Scientist: A phenylalanine on a loop of the target sits among the side chains of this 93-residue minibinder. The target is the tunicamycin resistance protein from Exiguobacterium.

Its sequence: MIIWINGTFGVGKTTAAKGLQNRIPESVIFDPESVGQLLREQFPSTRMYGDFQDEPLWRELTRVLLERSDQSGERTMIVPMTVTNPIYFDEIIGELRRRGHLVHHVSLMASTTTVKRRLLRRFERPDSWGGRQAEARIQALTNPLFNQHIETDQLTKQGVVDAIALSCDLHVAPPCRKRIFS

The starting binder: SFLEGLRALAALIQEDPLHHAIVVGSAEAFERARAAGDTERMRRVERQWRRGKRAVREDADDEEEVLEYSRAFARFLRRNLGIDVPEVRRRLQ

Co-folded model of the target and the binder:
Amino acid sequence: MIIWINGTFGVGKTTAAKGLQNRIPESVIFDPESVGQLLREQFPSTRMYGDFQDEPLWRELTRVLLERSDQSGERTMIVPMTVTNPIYFDEIIGELRRRGHLVHHVSLMASTTTVKRRLLRRFERPDSWGGRQAEARIQALTNPLFNQHIETDQLTKQGVVDAIALSCDLHVAPPCRKRIFS
Amino acid sequence: SFLEGLRALAALIQEDPLHHAIVVGSAEAFERARAAGDTERMRRVERQWRRGKRAVREDADDEEEVLEYSRAFARFLRRNLGIDVPEVRRRLQ
């Protein structure tokens, strides 16, 4: 099966993916940004895109790689990636579903107040171009197309992982001893 | 301008003592260099600010790591630019 973790900047998609991986035996994190980096290295024309998602080849390769990885049948694929364009969502997640793959999709949601505070702590003004992009992504993700929505403002890291697992109707192992580093 | 950007950010982040001190300390260091006509130090302050900001933005995965990287940024500014940015230990935040 495939678990797609959607969400805006600063919501903790990567942290949630790592936490979920620690709780699901034989799961793997698939990083779509690695596909983008490959394309920029091997296909110089893709370097003109600021966002990997605007490149049709990125959307196709991401879908194909996920399809082939899920066809082995032995692993849960965890995909932390922001997708707010309904057309791109359909081309990847929609097409995977049409081809018979089980895709659980969640959107990690945070309030505008929380996102603004997180931006300021990263020394980015909310009224900057990047801040406006973050706000636009919050608004786009409110669309029911991007359910299931998980409100994260009052959740701990483990609380977010538990909510994802519940949304996906999964029975997960207890949290493993972290050992993040020292 | 660089200084105008820092002052605007300082006004928005007053409730967060650590991040406010980093912004204000950097702005004050830049202003002192400008008043002294020290163009080299002005560029150095701006370069070190951008480097520290990039690390916080790009290397921190969550809000706990943001605080860790921001404390490192404050220590870096003190060591390399002589900016006295007091580390504020926040409990239960």
């Amino acid at each position: 099966m495939i678990i797609w973790i959607n969400g805006t900047f600063g919501v903790g998609k990567t942290t949630a993916a790592k936490g979920l991986q620690n709780r699901i035996p034989e799961s793997v994190i698939f990083d779509p940004e690695s596909v983008g980096q490959l394309l920029r290295e091997q296909f110089p024309s893709t370097r003109m895109y600021g966002d990997f998602q605007d490149e049709p080849l990125w959307r196709e390769l991401t879908r194909v790689l996920l399809e082939r990885s899920d066809q082995s049948g032995e692993r849960t694929m965890i995909v932390p990636m922001t997708v707010t364009n309904p057309i791109y969502f359909d081309e990847i997640i929609g097409e995977l579903r049409r081809r018979g793959h089980l895709v659980h999709h969640v959107s990690l949601m945070a309030s505008t107040t929380t996102v603004k505070r997180r931006l300021l702590r990263r020394f980015e003004r909310p009224d900057s171009w990047g801040g406006r992009q973050a706000e636009a992504r919050i608004q786009a993700l409110t669309n029911p197309l991007f359910n299931q929505h998980i409100e994260t403002d009052q959740l701990t890291k483990q609380g977010v992982v538990d909510a994802i697992a519940l949304s996906c109707d999964l029975h997960v192992a207890p949290p493993c001893r972290k050992r993040i580093f020292s | 301008s660089f200084l105008e950007g820092l002052r605007a950010l300082a006004a928005l982040i007053q409730e967060d003592p650590l991040h406010h001190a980093i912004v204000v300390g950097s702005a004050e260091a830049f202003e002192r260099a400008r008043a002294a006509g020290d163009t080299e130090r002005m560029r150095r302050v701006e370069r070190q600010w951008r480097r520290g900001k990039r690390a916080v933005r790009e290397d921190a995965d969550d809000e706990e790591e943001v605080l860790e990287y921001s404390r490192a940024f404050a220590r870096f500014l003190r060591r390399n630019l002589g900016i006295d940015v007091p580390e504020v230990r926040r409990r239960l935040q």

What surrounds that ring?

Colleague: That is target F123, enclosed by binder L9, H19, I22, V23, W49, K53 and F73. Further along, the binder's acidic stretch from D61 to E64 faces target lysines and arginines. These complexes are computed models, and every binding outcome is a prediction drawn from them, not a measurement.

Scientist: The start is our incumbent, the design to beat. Binder L9 and K53 touch target F123, K53 also hydrogen-bonds to its backbone, and binder D62 pairs with target K157. If L9M+K53A+D62Y were the only difference, would binding remain the same?

Colleague: No, predicted binding falls sharply. The binder shifts, its M9 and A53 still against the ring, while Y62 hydrogen-bonds to the backbone of target V11 and G12. Losing the salt bridge may matter, but the three edits can't be separated.

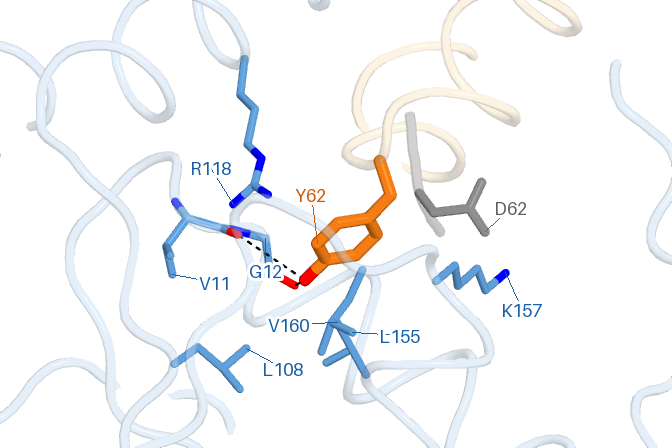
D62Y near target V11, G12 and K157, with the old binder laid onto the new pose, the old side chain gray, the new one orange and target residues blue. These views use one predicted model apiece and draw its polar contacts as dashes; only those that persist from model to model count as bonds in the text.

Scientist: Binder H19 hydrogen-bonds to the backbone of target R121 and, like binder I22, rests against target F123. Good or bad for binding: H19N+I22R?

Colleague: Very bad, by prediction. The variant has no reliable placement on the target. Plausibly, a smaller polar residue and a new charge together spoil the pocket around the ring.

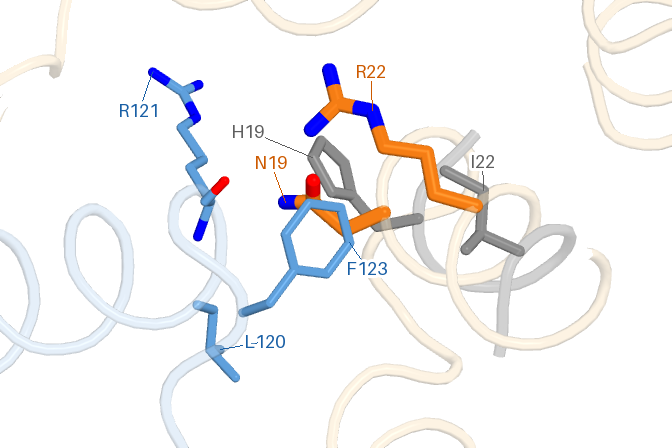
H19N+I22R with target L120, R121 and F123.

Scientist: Binder I13, V23 and E64 meet target L120, F123 and K157, respectively. Can I order I13L+V23N+E64Y without worrying about losing binding?

Colleague: No, expect a steep drop. Again the pose is too uncertain to read contacts from. A polar group beside the ring and the loss of an acid are both suspects.

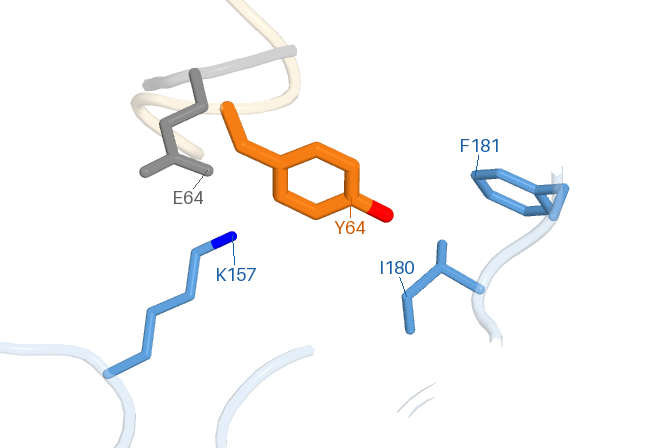
E64Y near target K157, I180 and F181, with the variant laid onto the earlier design's pose.

Scientist: Take binder I13 alone, in its loop against target L120. Is binding diminished in the I13S variant?

Colleague: Yes, predicted binding is diminished. Serine makes no lasting contact with the target, probably because it is too short and polar to cover a leucine.

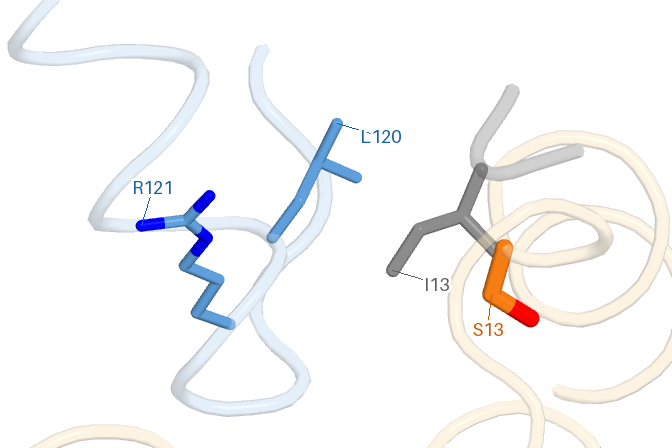
I13S with target L120 and R121.

Scientist: Binder R50, in helix 3, has no regular partner on the target. Does R50E enhance binding?

Colleague: Yes, it enhances predicted binding and becomes the incumbent. E50 has no partner either, but binder R57 gains hydrogen bonds to the backbone of target R122 and F123, while binder K53 loses its own. The charge reversal may suit this basic site from a distance.

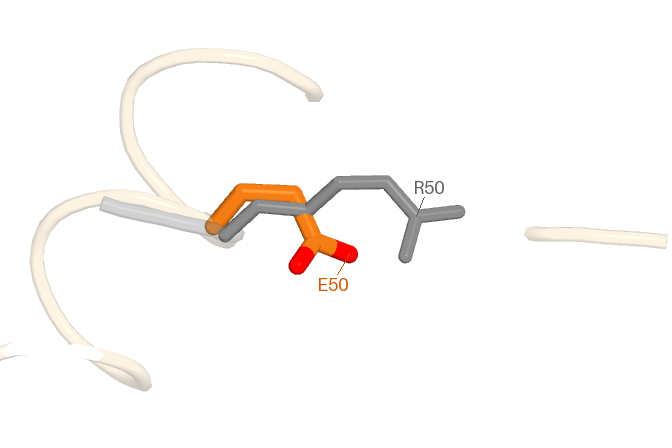
R50E, with no target residue close enough to draw.

Scientist: In helix 4, binder E63 forms salt bridges with target R118 and R122, while E87 in helix 5 has no stable contact. With only E63D+E87A changed, would binding stay the same?

Colleague: No, it is predicted to increase, and both edits join the incumbent. Binder D63 pairs with target R117 and R118, and binder D61 gains hydrogen bonds to the backbone of target G12, K13 and T14. The shorter acid may help seat the neighboring loop, though E87A could contribute.

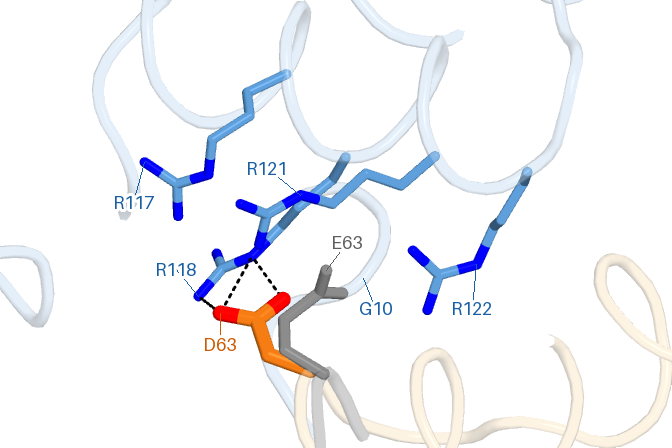
E63D with target R117, R118 and R122.

Scientist: Binder L12, in helix 1, lies against target L120, and the binder's loop residue A60 grazes target R122. Is L12F+A60V good or bad for binding?

Colleague: Bad, with a large predicted loss. Binder F12 extends to target R125, P126 and D127, and the backbone of binder V60 bonds to target R122. But binder V56 leaves target F123, and binder R57 loses its salt bridge to target E124. The added bulk may unseat helix 3.

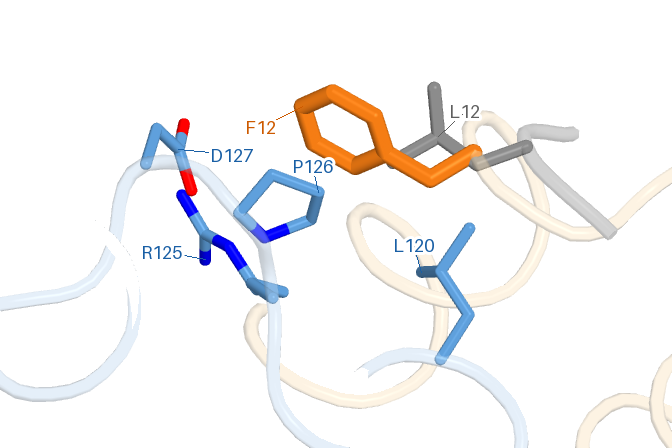
L12F with target L120, R125, P126 and D127.

Scientist: Binder A8 and L9 touch target R125, and L9 also meets target F123. Binder R57 lies against target R122 and pairs with target E124. Is A8V+L9G+R57K safe to order?

Colleague: No, binding is expected to drop heavily. The pose moves, binder V8 meets target P126, and G9 and K57 only brush the target. Binder H19 also loses the ring. Glycine removes a side chain and tends to loosen helices, so it is a plausible but unproven cause.

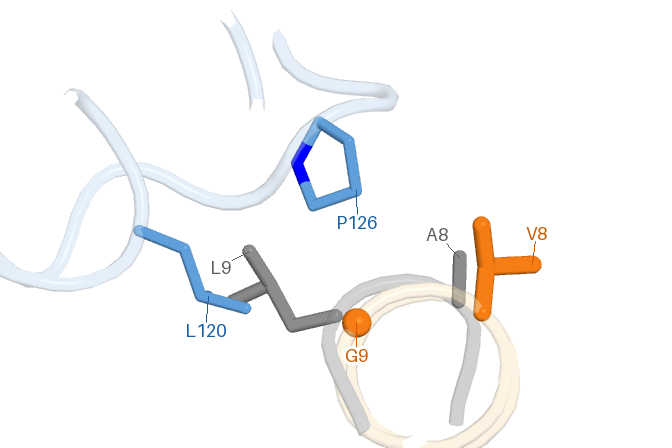
A8V+L9G near target L120 and P126, with the old binder laid onto the new pose.

Scientist: Back to binder I13, against target L120. Does I13M diminish binding?

Colleague: No, predicted binding is about the same, and the incumbent keeps I13. Methionine covers the same leucine. Alongside the serine result, that suggests hydrophobic reach matters more here than exact shape.

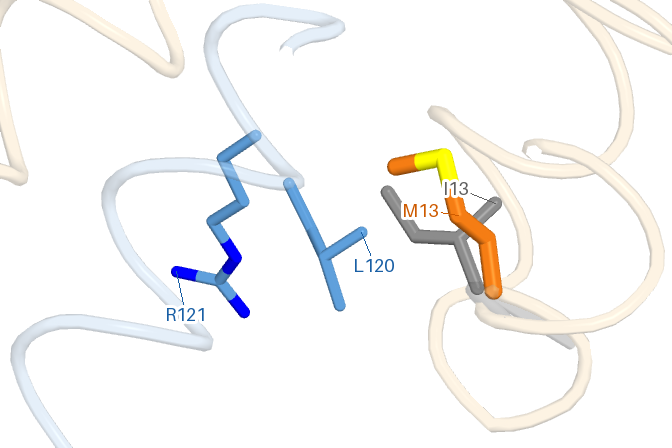
I13M with target L120 and R121.

Scientist: The binder's loop residue D16 pairs with target R121, while its R34 and D59, in helices 2 and 3, lack consistent contacts. Does D16E+R34Q+D59H enhance binding?

Colleague: Yes, modelled binding improves, and the incumbent takes all three. Binder E16 keeps the salt bridge and lies along target R117 and R121. Binder R57 also recovers hydrogen bonds to the target backbone that lapse with E63D+E87A. Glutamate's extra reach may help, but no variant isolates it.

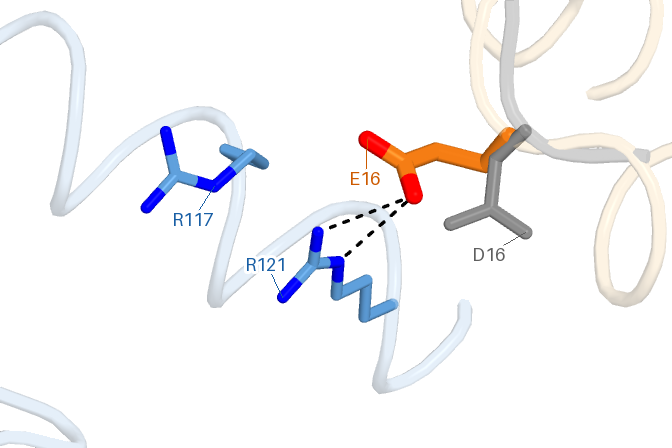
D16E with target R117 and R121.

Scientist: Binder V23, in helix 2, touches target F123. If V23F were the only difference from the incumbent, would binding hold?

Colleague: No, computed binding decreases greatly. Binder F23 still touches the target's ring, but binder I22 no longer does. The larger side chain probably crowds a pocket that is already filled.

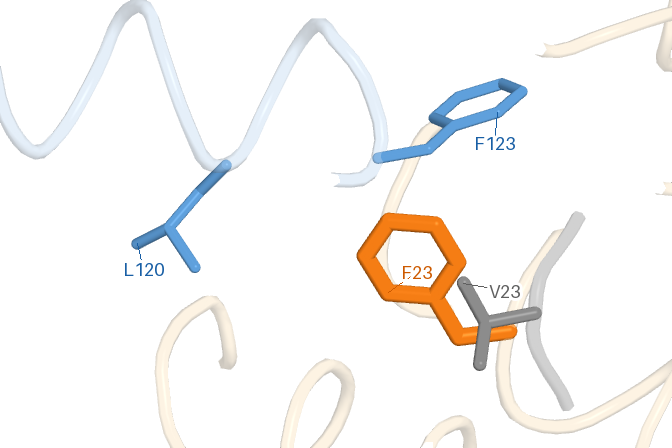
V23F with target L120 and F123.

Scientist: Binder A60 skims target R122, and binder E64 both rests against target K157 and pairs with its charge. Good or bad: A60E+E64D?

Colleague: Bad, in the prediction. Binder E60 meets target F9 and R122, but binder D61 loses contacts with target T14. Binder D64 keeps the salt bridge without the packing. Either a disturbed loop or the shorter acid could be responsible.

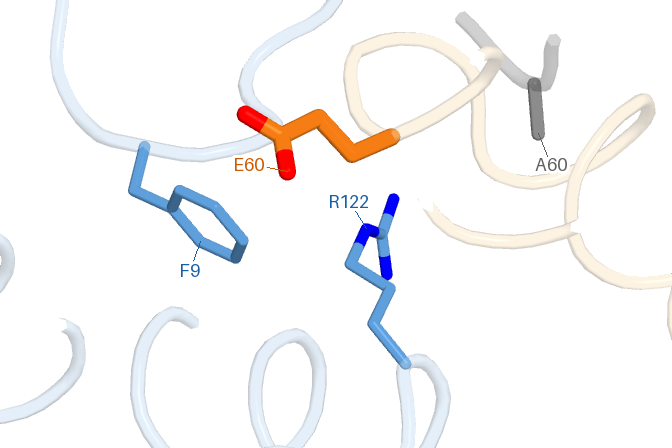
A60E near target F9 and R122, with the old binder laid onto the new pose.

Scientist: Binder D62 now hydrogen-bonds to target T15 and pairs with target K157. Can I order D62S without risking binding?

Colleague: No, expect a severe loss. Serine hardly reaches target R122, binder E64 loses target K157, and binder D61 loses a hydrogen bond to target T14. The aspartate seems to position its neighbors as well as supply a charge.

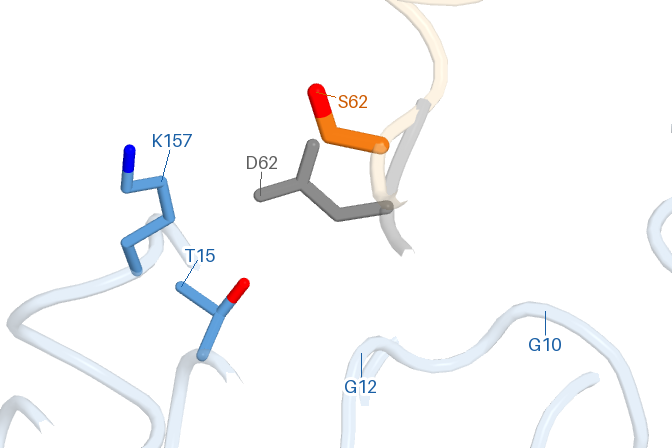
D62S with target G10, G12, T15 and K157.

Scientist: Binder L9 touches target F123, and binder E16 lies along target R117 and R121, pairing with the latter. Is binding diminished in L9V+E16M?

Colleague: Yes, greatly, according to the prediction. Binder V9 touches target R125 instead of the ring. Binder M16 contacts target R117, L120 and R121 but cannot form a salt bridge. The lost ring contact, the lost charge or both may explain it.

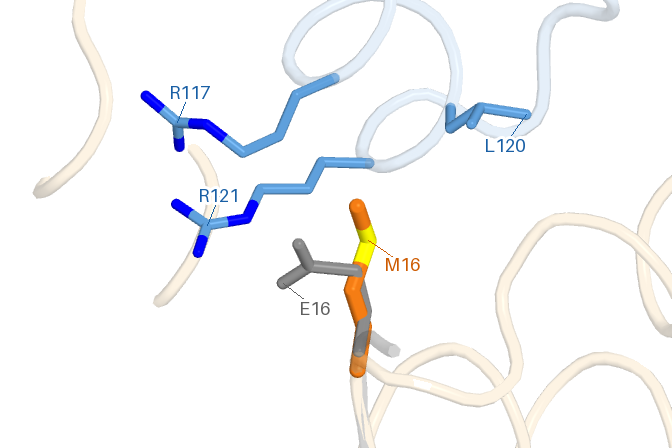
E16M with target R117, L120 and R121.

Scientist: Consider binder E64 alone, paired with target K157. Does E64T enhance binding?

Colleague: No, it reduces predicted binding. Threonine scarcely touches the lysine, presumably lacking both the length and the charge to hold it.

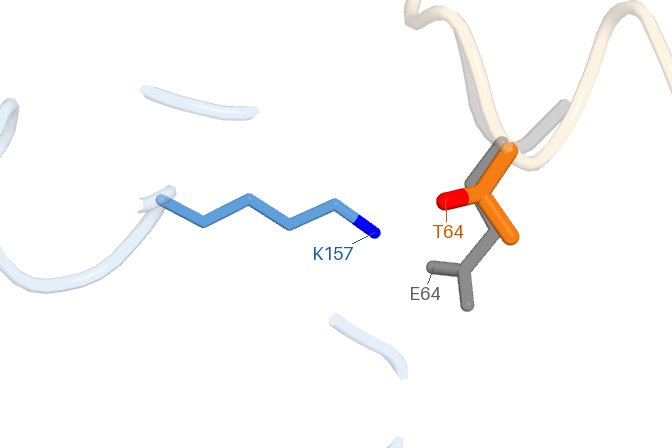
E64T with target K157.

Scientist: Binder D62 and E64 share target K157, and D62 also bonds to target T15. Would binding remain the same with just D62S+E64D?

Colleague: No, predicted binding falls far. Binder S62 only grazes target T15 and R122, and binder D64 has no lasting contact. D62S alone suffices for a large loss, and a shorter acid at 64 doesn't rescue it.

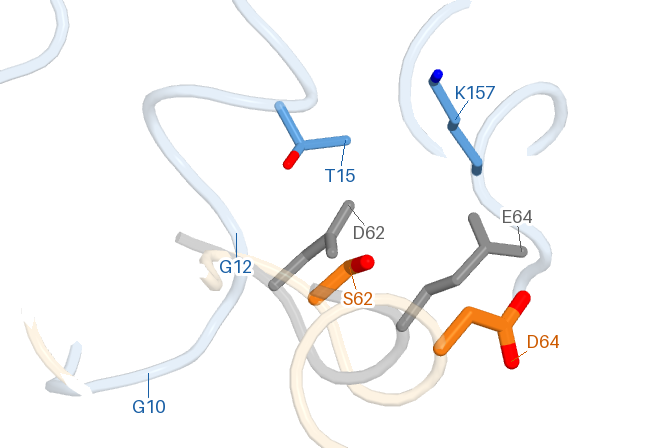
D62S+E64D with target G10, G12, T15 and K157.

Scientist: Which design comes out best?

Colleague: The incumbent carrying D16E+R34Q+R50E+D59H+E63D+E87A. Its predicted binding is far better than the start's, and its interface is modelled with confidence.

Its sequence: SFLEGLRALAALIQEEPLHHAIVVGSAEAFERAQAAGDTERMRRVERQWERGKRAVREHADDDEEVLEYSRAFARFLRRNLGIDVPAVRRRLQ

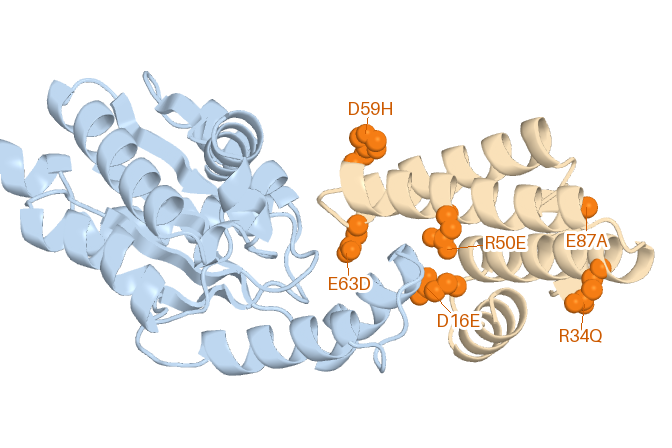
The whole final complex, with the target pale blue, the binder pale orange and side chains that differ from the start as orange spheres.

Scientist: So what does this target want from a binder?

Colleague: The predictions favor a snug, mostly hydrophobic pocket for target F123, built from binder L9, H19, I22, V23, W49, K53 and F73. Binder H19 and R57 hydrogen-bond to the target backbone there. Binder L12 and I13 cover target L120, with methionine also tolerated at 13.

They also favor acids facing the target's basic residues: binder E16 at target R121, binder D63 at target R118, and binder D62 and E64 at target K157. Binder D61 adds hydrogen bonds to target T14 and T15, and glutamate is preferred to arginine at binder position 50 even without direct contact.

They argue against enlarging binder V23, putting a small polar residue at 13, or removing the acid at 64 or especially 62. Less certainly, since those edits come in combinations, they disfavor new polar groups in the pocket, a smaller side chain at 9, and extra bulk at 12 and 60. New contacts are not expected to help when they displace the ones around the ring or the acidic loop.